Binding an exposed strand of a bacterial cofactor biosynthesis domain

An exposed β-strand poses a mixed chemical problem. Its backbone offers hydrogen bonds to a partner strand, but the side chains around it may be oily, polar or charged, and a binder must accommodate them all at once. The target here, a bacterial dinitrogenase iron-molybdenum cofactor biosynthesis domain-containing protein, presented such a strand, with isoleucine and valine along its middle and acidic loops nearby.

The target sequence was: MILIPVELDEKTIAKGFRKAPMFVFIDPDTGIVVQENHFKKDKSALFFENFQKYDVDTLYVKGLGYKTYLKLQELGIKVSLIPEDVEFYTYIDPNELILLTDDNAEIYCTMGHHNKEDK

The starting design, a 64-residue minibinder, was: NPGARRVRLPRSASPRARAALRRMRRAGVEVIMRVRPDEIVLERQNEDEASRRLYARMVEELLQ

Predicted complex (target, then binder):
């Protein structure tokens, strides 16, 4: 199941992950489900404890911190970066995403803007 | 209206709606389900007639 963090409008791709107001789930069996991020106010450890109960294997995001990437990797979750010029999740082309790997993740997660809170 | 693209259902209908989404997905009908505090909203994305008919049938069953 793929997760995409989005804004309150349920369309615009959020700039971060953990504090995004809404989540879009793309499930091969049911399709698209949009719901509130119930964990957006949780501390990191509690967030991931609850988050791993979702059957998410793939995350598409505009950005995240390197520590968050390492945690997702530990959970077996693949992470791909969405190009900055893609505004809405319905316009995502899976062939244009950048898969984060051990070779590139530190560069991509520390380039540009990130904050002390894992995005 | 059986032709309606968007349908509001009580939140208690979520398991039945998810089952309907699986059936529609297998038939190539794309439906977005929005989960809200008091309701769920289904919205058909496809515009072709076959998709409209299948969606209308599934919605009718959900509303019984």
């Amino acid at each position: 199941m793929i997760l995409i963090p989005v804004e309150l409008d349920e369309k615009t791709i959020a700039k971060g992950f953990r504090k995004a107001p809404m989540f879009v789930f793309i499930d091969p069996d049911t399709g698209i489900v949009v719901q509130e991020n119930h964990f957006k106010k949780d501390k990191s450890a509690l967030f991931f404890e609850n988050f791993q109960k979702y059957d998410v294997d793939t995350l598409y995001v505009k950005g995240l911190g390197y520590k968050t990437y390492l945690k997702l990797q530990e959970l077996g979750i693949k992470v791909s970066l969405i190009p900055e010029d893609v505004e809405f999740y319905t316009y995502i082309d899976p062939n244009e995403l950048i898969l984060l790997t051990d070779d590139n993740a530190e560069i991509y997660c520390t380039m540009g803007h990130h904050n002390k809170e894992d995005k | 209206n059986p032709g309606a693209r968007r349908v509001r259902l009580p939140r208690s209908a979520s398991p039945r709606a998810r089952a309907a989404l699986r059936r529609m997905r297998r038939a190539g009908v794309e439906v977005i389900m929005r989960v809200r505090p008091d309701e769920i909203v289904l919205e058909r994305q496809n515009e072709d007639e076959a998709s409209r008919r299948l969606y209308a049938r599934m919605v009718e069953e959900l509303l019984q």

All structures and outcomes below came from computation, and however plausible, they remain predictions that have not been checked by experiment.

In the starting model, the binder's second strand paired with the target through backbone hydrogen bonds, from Met33 to target Ile32 and Val34, and from Val35 to target Val34. Binder Ile32 rested against target Ile32, while binder Arg34 and Arg36 formed salt bridges with target Glu10. From the binder's first helix, Leu21, Arg22 and Arg25 met the target turn spanning Pro28 to Gly31. Each candidate was made from, and compared with, the best design so far, called the reference.

The first candidate, Leu21Pro, was a poorer predicted binder than the start. Leucine had rested against target Thr30, whereas the proline variant could not be placed reliably on the target. Proline lacks the amide hydrogen that a helix uses for bonding, so it may have distorted the first helix.

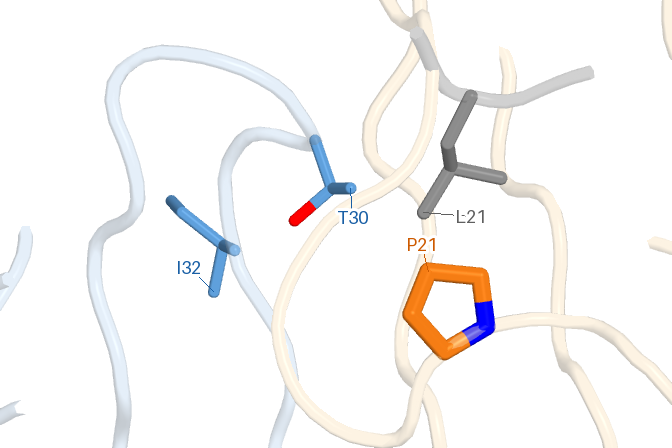
Leu21Pro is laid onto the earlier pose, with the old side chain in gray, the new one in orange, and target Thr30 and Ile32 in blue. These views use one predicted model apiece and draw its polar contacts as dashes; the discussion ignores those that don't recur across predictions.

Arg25Lys together with Val31Trp weakened predicted binding. Binder Arg25 had hydrogen-bonded to the backbone of target Pro28, and Val31, in the binder's second strand, had only grazed target Ile32. The new binding geometry was uncertain, and either the shorter lysine or the bulky tryptophan could have been responsible.

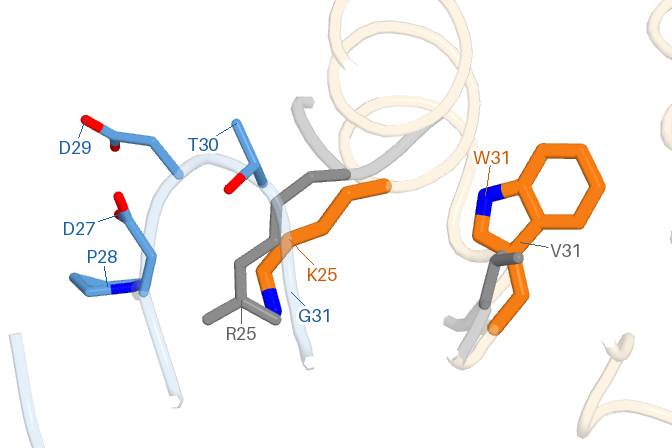
Arg25Lys and Val31Trp are shown with target Asp27 through Gly31.

Predicted binding was also weaker with Arg34Gln and Val35Leu. These changes removed a charge that had paired with target Glu10 and enlarged a side chain that had lain against target Gln35. No dependable arrangement of the complex emerged to show which mattered.

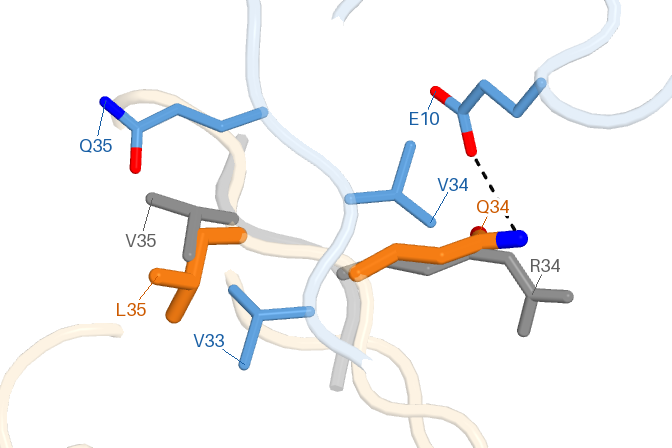
Arg34Gln and Val35Leu are shown with target Glu10, Val33, Val34 and Gln35.

Combining Arg25Trp with Val31Trp gave a poorer predicted binder. A rigid ring replaced the arginine that had reached the backbone of target Pro28, and the binder's placement again became uncertain. Both candidates containing Trp31 had lost ground, but each also altered position 25, so Trp31 could not be singled out.

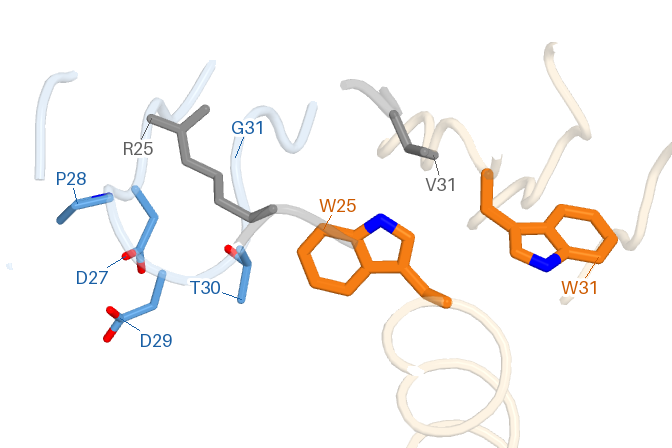
Arg25Trp and Val31Trp are laid onto the earlier pose beside target Asp27 through Gly31.

Arg18Lys left predicted binding essentially unchanged. In the first helix, arginine had brushed target Thr30, Val33 and Gln35, while lysine brushed only Thr30. Exchanging one positive side chain for another at so marginal a contact apparently mattered little, and the start remained the reference.

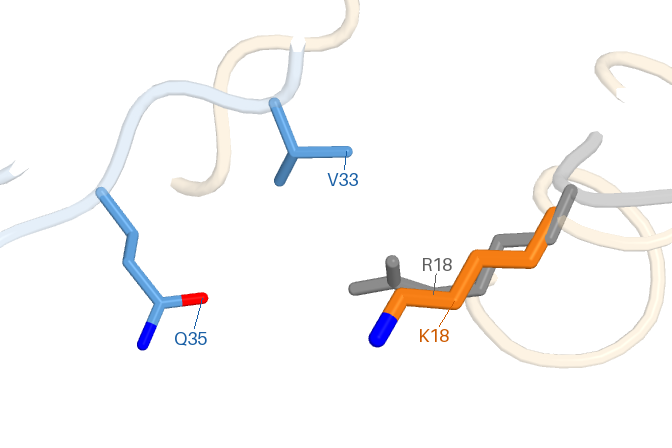
Arg18Lys is shown with target Val33 and Gln35.

With Ser14Glu and Arg25Asn, predicted binding became much stronger. Position 14, in the first helix, made no lasting target contact before or after. Asn25 kept the hydrogen bond to the backbone of target Pro28, added one to that of Asp29, and lay against Thr30 and Gly31. Elsewhere, binder Arg22 and Arg26 gained salt bridges with target Asp29, and binder Arg18 gained a hydrogen bond to target Gln35. The compact amide plausibly let the helix settle against the turn, although a contribution from Glu14 could not be excluded. Both changes passed into the new reference.

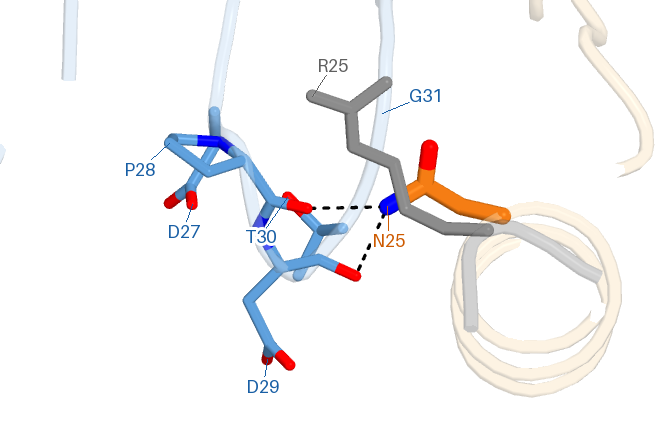
Arg25Asn is shown with target Asp27 through Gly31.

Ile32Ser produced a far poorer predicted binder. The binder's isoleucine had met target Ile32, and with serine the complex had no reliable geometry. A small hydroxyl-bearing side chain shields little hydrocarbon from water, which suggested that this hydrophobic contact helped secure the paired strands.

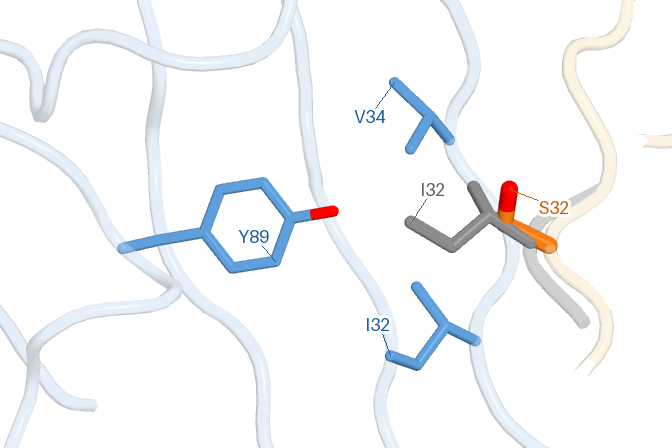
Binder Ile32Ser is shown with target Ile32, Val34 and Tyr89.

The change Met33Phe made predicted binding weaker. Phenylalanine preserved methionine's backbone hydrogen bonds and its contact with target Val33. In the binder's helix, however, Arg18 lost its bond to target Gln35, Asn25 its contact with target Gly31, and Arg26 its salt bridge with target Asp29. The stiff ring may have displaced the helix where flexible methionine had fitted.

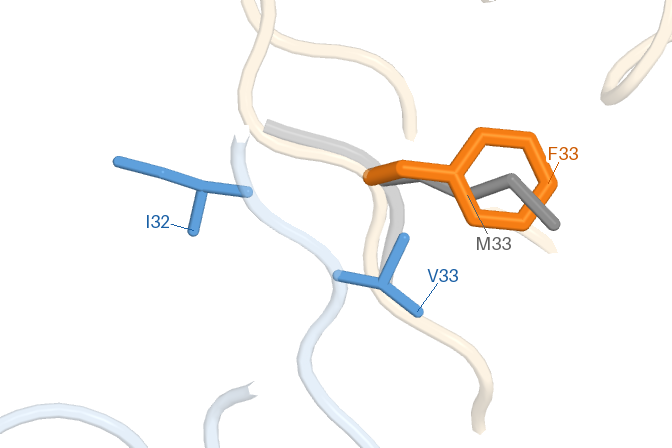
Met33Phe is shown with target Ile32 and Val33.

Predicted binding was much weaker after Arg36Glu. The salt bridge with target Glu10 disappeared, and the new glutamate found no steady partner, as expected for like charges. The disturbance also reached the helix, where binder Asn25 lost contacts with target Asp29 and Thr30, and binder Arg18 released target Gln35.

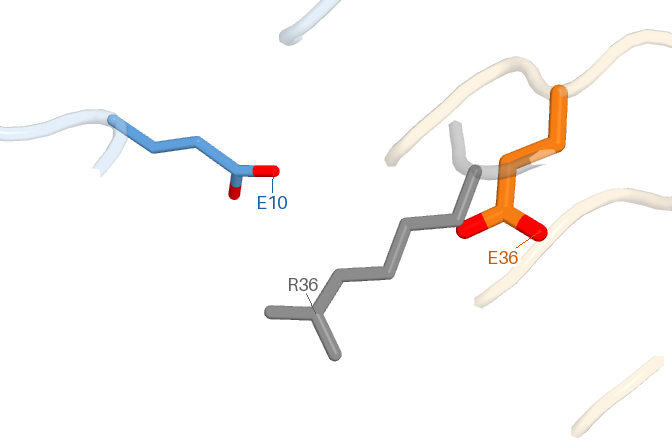
Arg36Glu is shown with target Glu10.

The candidate carrying Leu21Gln and Val35Ala was a much poorer predicted binder. Leu21 touched the target only lightly in the reference, whereas glutamine pressed against target Thr30 and hydrogen-bonded to the backbone of target Ile32. Ala35 maintained strand pairing but no longer reached target Gln35. Binder Asn25 also parted from target Gly31, and binder Arg26 from target Asp29. The new bond apparently did not repay these losses, which could not be assigned to either change alone.

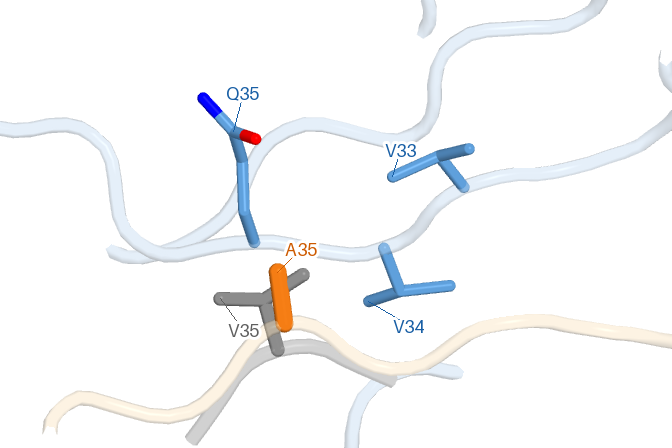
Val35Ala is shown with target Val33, Val34 and Gln35.

Arg18Val with Leu21Phe led to weaker predicted binding. Valine could not supply arginine's hydrogen bond to target Gln35. Phenylalanine spread across target Thr30 through Val33, but binder Asn25 lost its hydrogen bonds to the turn and binder Arg22 lost its salt bridge. One reading was that the ring gained surface by pushing its neighbours out of position, though Val18 might also have contributed.

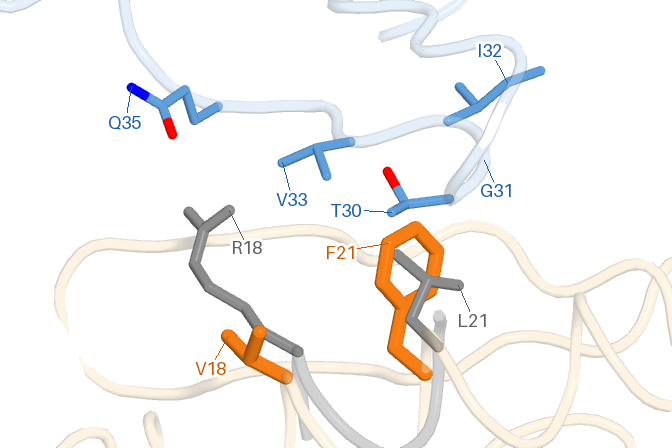
Arg18Val and Leu21Phe are shown with target Thr30 through Val33 and Gln35.

Arg6Glu and Arg34Val together yielded a better predicted binder. Position 6, in the binder's first strand, had no persistent target contact with either side chain. At position 34, a salt bridge with target Glu10 gave way to packing against target Glu10 and Val34. Valine favors strand geometry and suits a hydrophobic neighbour, and binder Arg36 remained to pair with the acid. That offered a reasonable explanation, but Glu6 might have helped through the binder's fold or overall charge. This candidate became the reference.

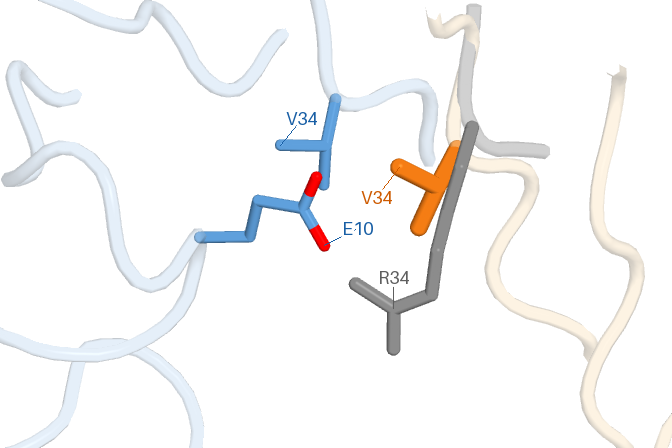
Binder Arg34Val is shown with target Glu10 and Val34.

Introducing Asn25Asp and Arg36Gln greatly weakened predicted binding. No trustworthy placement was obtained, so any explanation rested on the former contacts. Aspartate could not donate asparagine's hydrogen bonds to the turn and would bring negative charge near target Asp29, while glutamine could not form a salt bridge with target Glu10. Either loss, or both, might have been decisive.

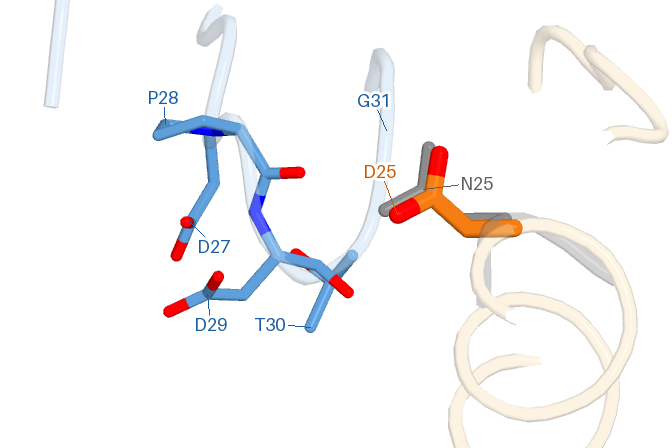
Asn25Asp is shown with target Asp27 through Gly31.

A poorer predicted binder resulted from Val35Leu with Arg36Leu. Leu35 retained the backbone hydrogen bond and reached target Val33 as well as Gln35, and binder Met33 also gained contact with target Val33. Leu36, however, merely skimmed target Glu10, and binder Arg18 lost its hydrogen bond. The added hydrophobic contact seemed insufficient to replace the polar interactions.

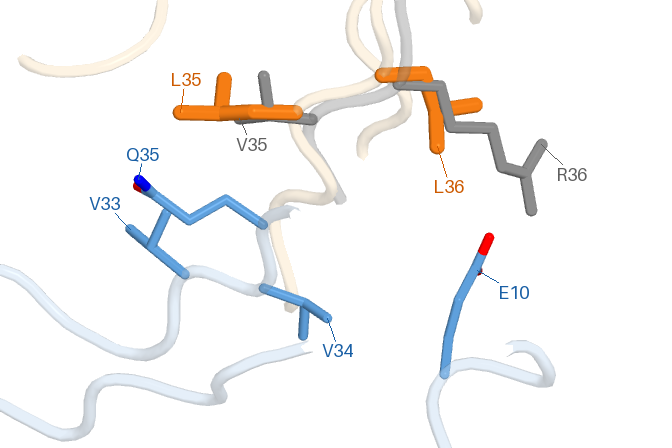
Val35Leu and Arg36Leu are shown with target Glu10, Val33, Val34 and Gln35.

On its own, Arg36Gly weakened predicted binding. Glycine gave up the salt bridge with target Glu10 and made no stable contact in its place. Its flexibility might also have loosened the strand, but the simplest inference, consistent with every replacement at position 36, was that the positive charge mattered.

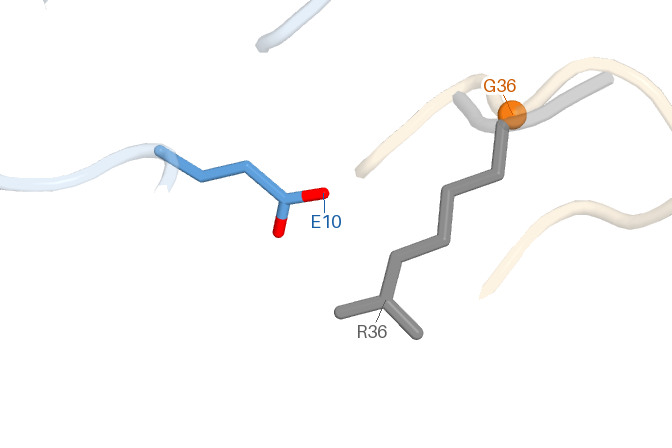
Arg36Gly is shown with target Glu10.

Glu30Ile strengthened predicted binding. In a binder loop, glutamate had made no sustained target contact, whereas isoleucine lightly touched target Ile32. Binder Arg18 lost its hydrogen bond to target Gln35, which suggested that this bond was dispensable. The contacts did not readily explain the gain, although removing a negative charge near an acidic surface may have helped. Ile30 was carried forward in the reference.

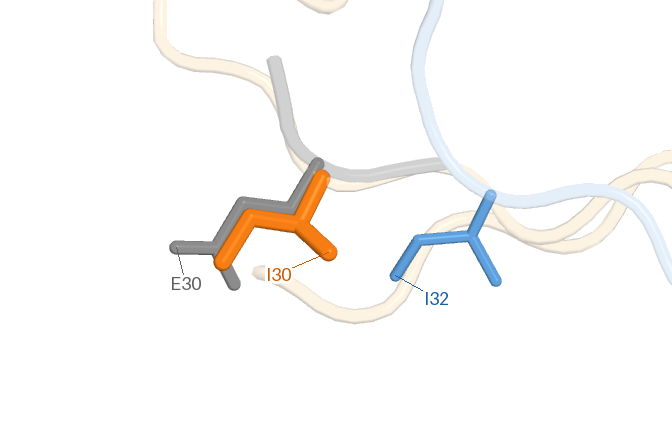
Glu30Ile is shown with target Ile32.

When Ile32Ser was applied to this reference, predicted binding was far weaker. The binder's isoleucine now lay against both target Ile32 and Tyr89, a helix residue, while serine reached only the former. Binder Met33 gained contact with target Val33, but binder Asn25 and Arg26 lost their bonds to target Asp29. The same large penalty in two backgrounds supported the need for hydrophobic bulk here.

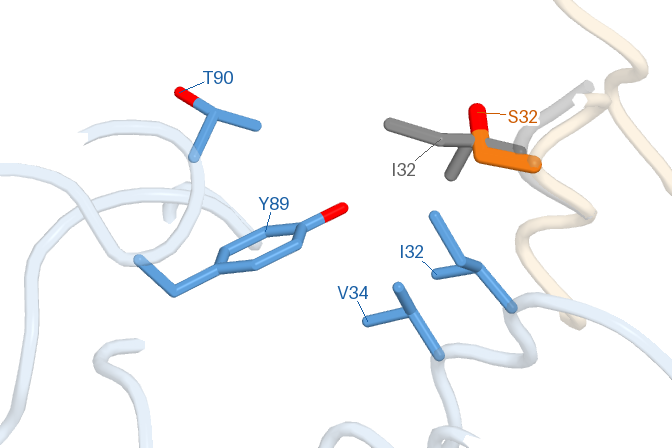
Binder Ile32Ser is shown with target Ile32, Val34, Tyr89 and Thr90.

Leu21Trp made the design a much poorer predicted binder. Where leucine had made glancing contact, tryptophan covered target Thr30 through Val33 and hydrogen-bonded to the backbone of target Ile32. Binder Met33 also gained packing, yet binder Asn25 lost its hydrogen bonds to target Pro28 and Asp29 and its contact with Gly31. As in the candidates containing Gln21 and Phe21, closer contact at position 21 coincided with losses at the turn, suggesting that the helix could not readily satisfy both.

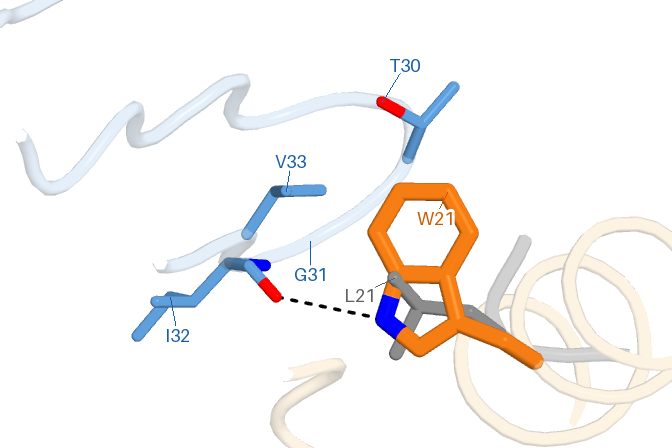
Leu21Trp is shown with target Thr30 through Val33.

The best design overall therefore combined Arg6Glu, Ser14Glu, Arg25Asn, Glu30Ile and Arg34Val. It was a far better predicted binder than the start, and its interface was modelled with confidence.

Its sequence was: NPGAREVRLPRSAEPRARAALRRMNRAGVIVIMVVRPDEIVLERQNEDEASRRLYARMVEELLQ

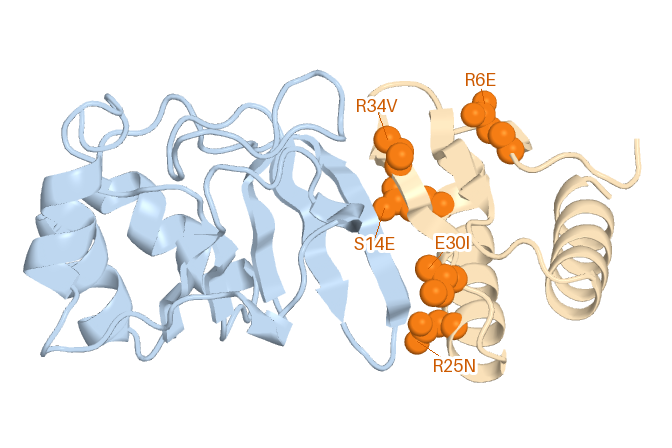
The final complex is shown with the target in pale blue, the binder in pale orange, and side chains that differ from the start as orange spheres.

Against this target, the predictions favored a binder strand paired through the backbone at positions 33 and 35 and supported by hydrophobic side chains. Binder Ile32, against target Ile32 and Tyr89, was the clearest requirement, and flexible methionine was preferred to phenylalanine at position 33. Valine suited binder positions 34 and 35, although that evidence came only from paired changes, and isoleucine was preferred to glutamate at position 30. At position 36, the predictions favored arginine opposite target Glu10.

On the binder's helix, the favored arrangement placed a small neutral hydrogen-bond donor, Asn25, against the backbone of target Pro28 and Asp29, with binder Arg26 pairing with the Asp29 side chain and leucine left at position 21. The predictions argued against proline or large rings at position 21, a small polar residue at position 32, and loss or reversal of the charge at position 36. Extra contact was not rewarded when it came at the expense of the hydrogen bonds and salt bridges at the target's turn.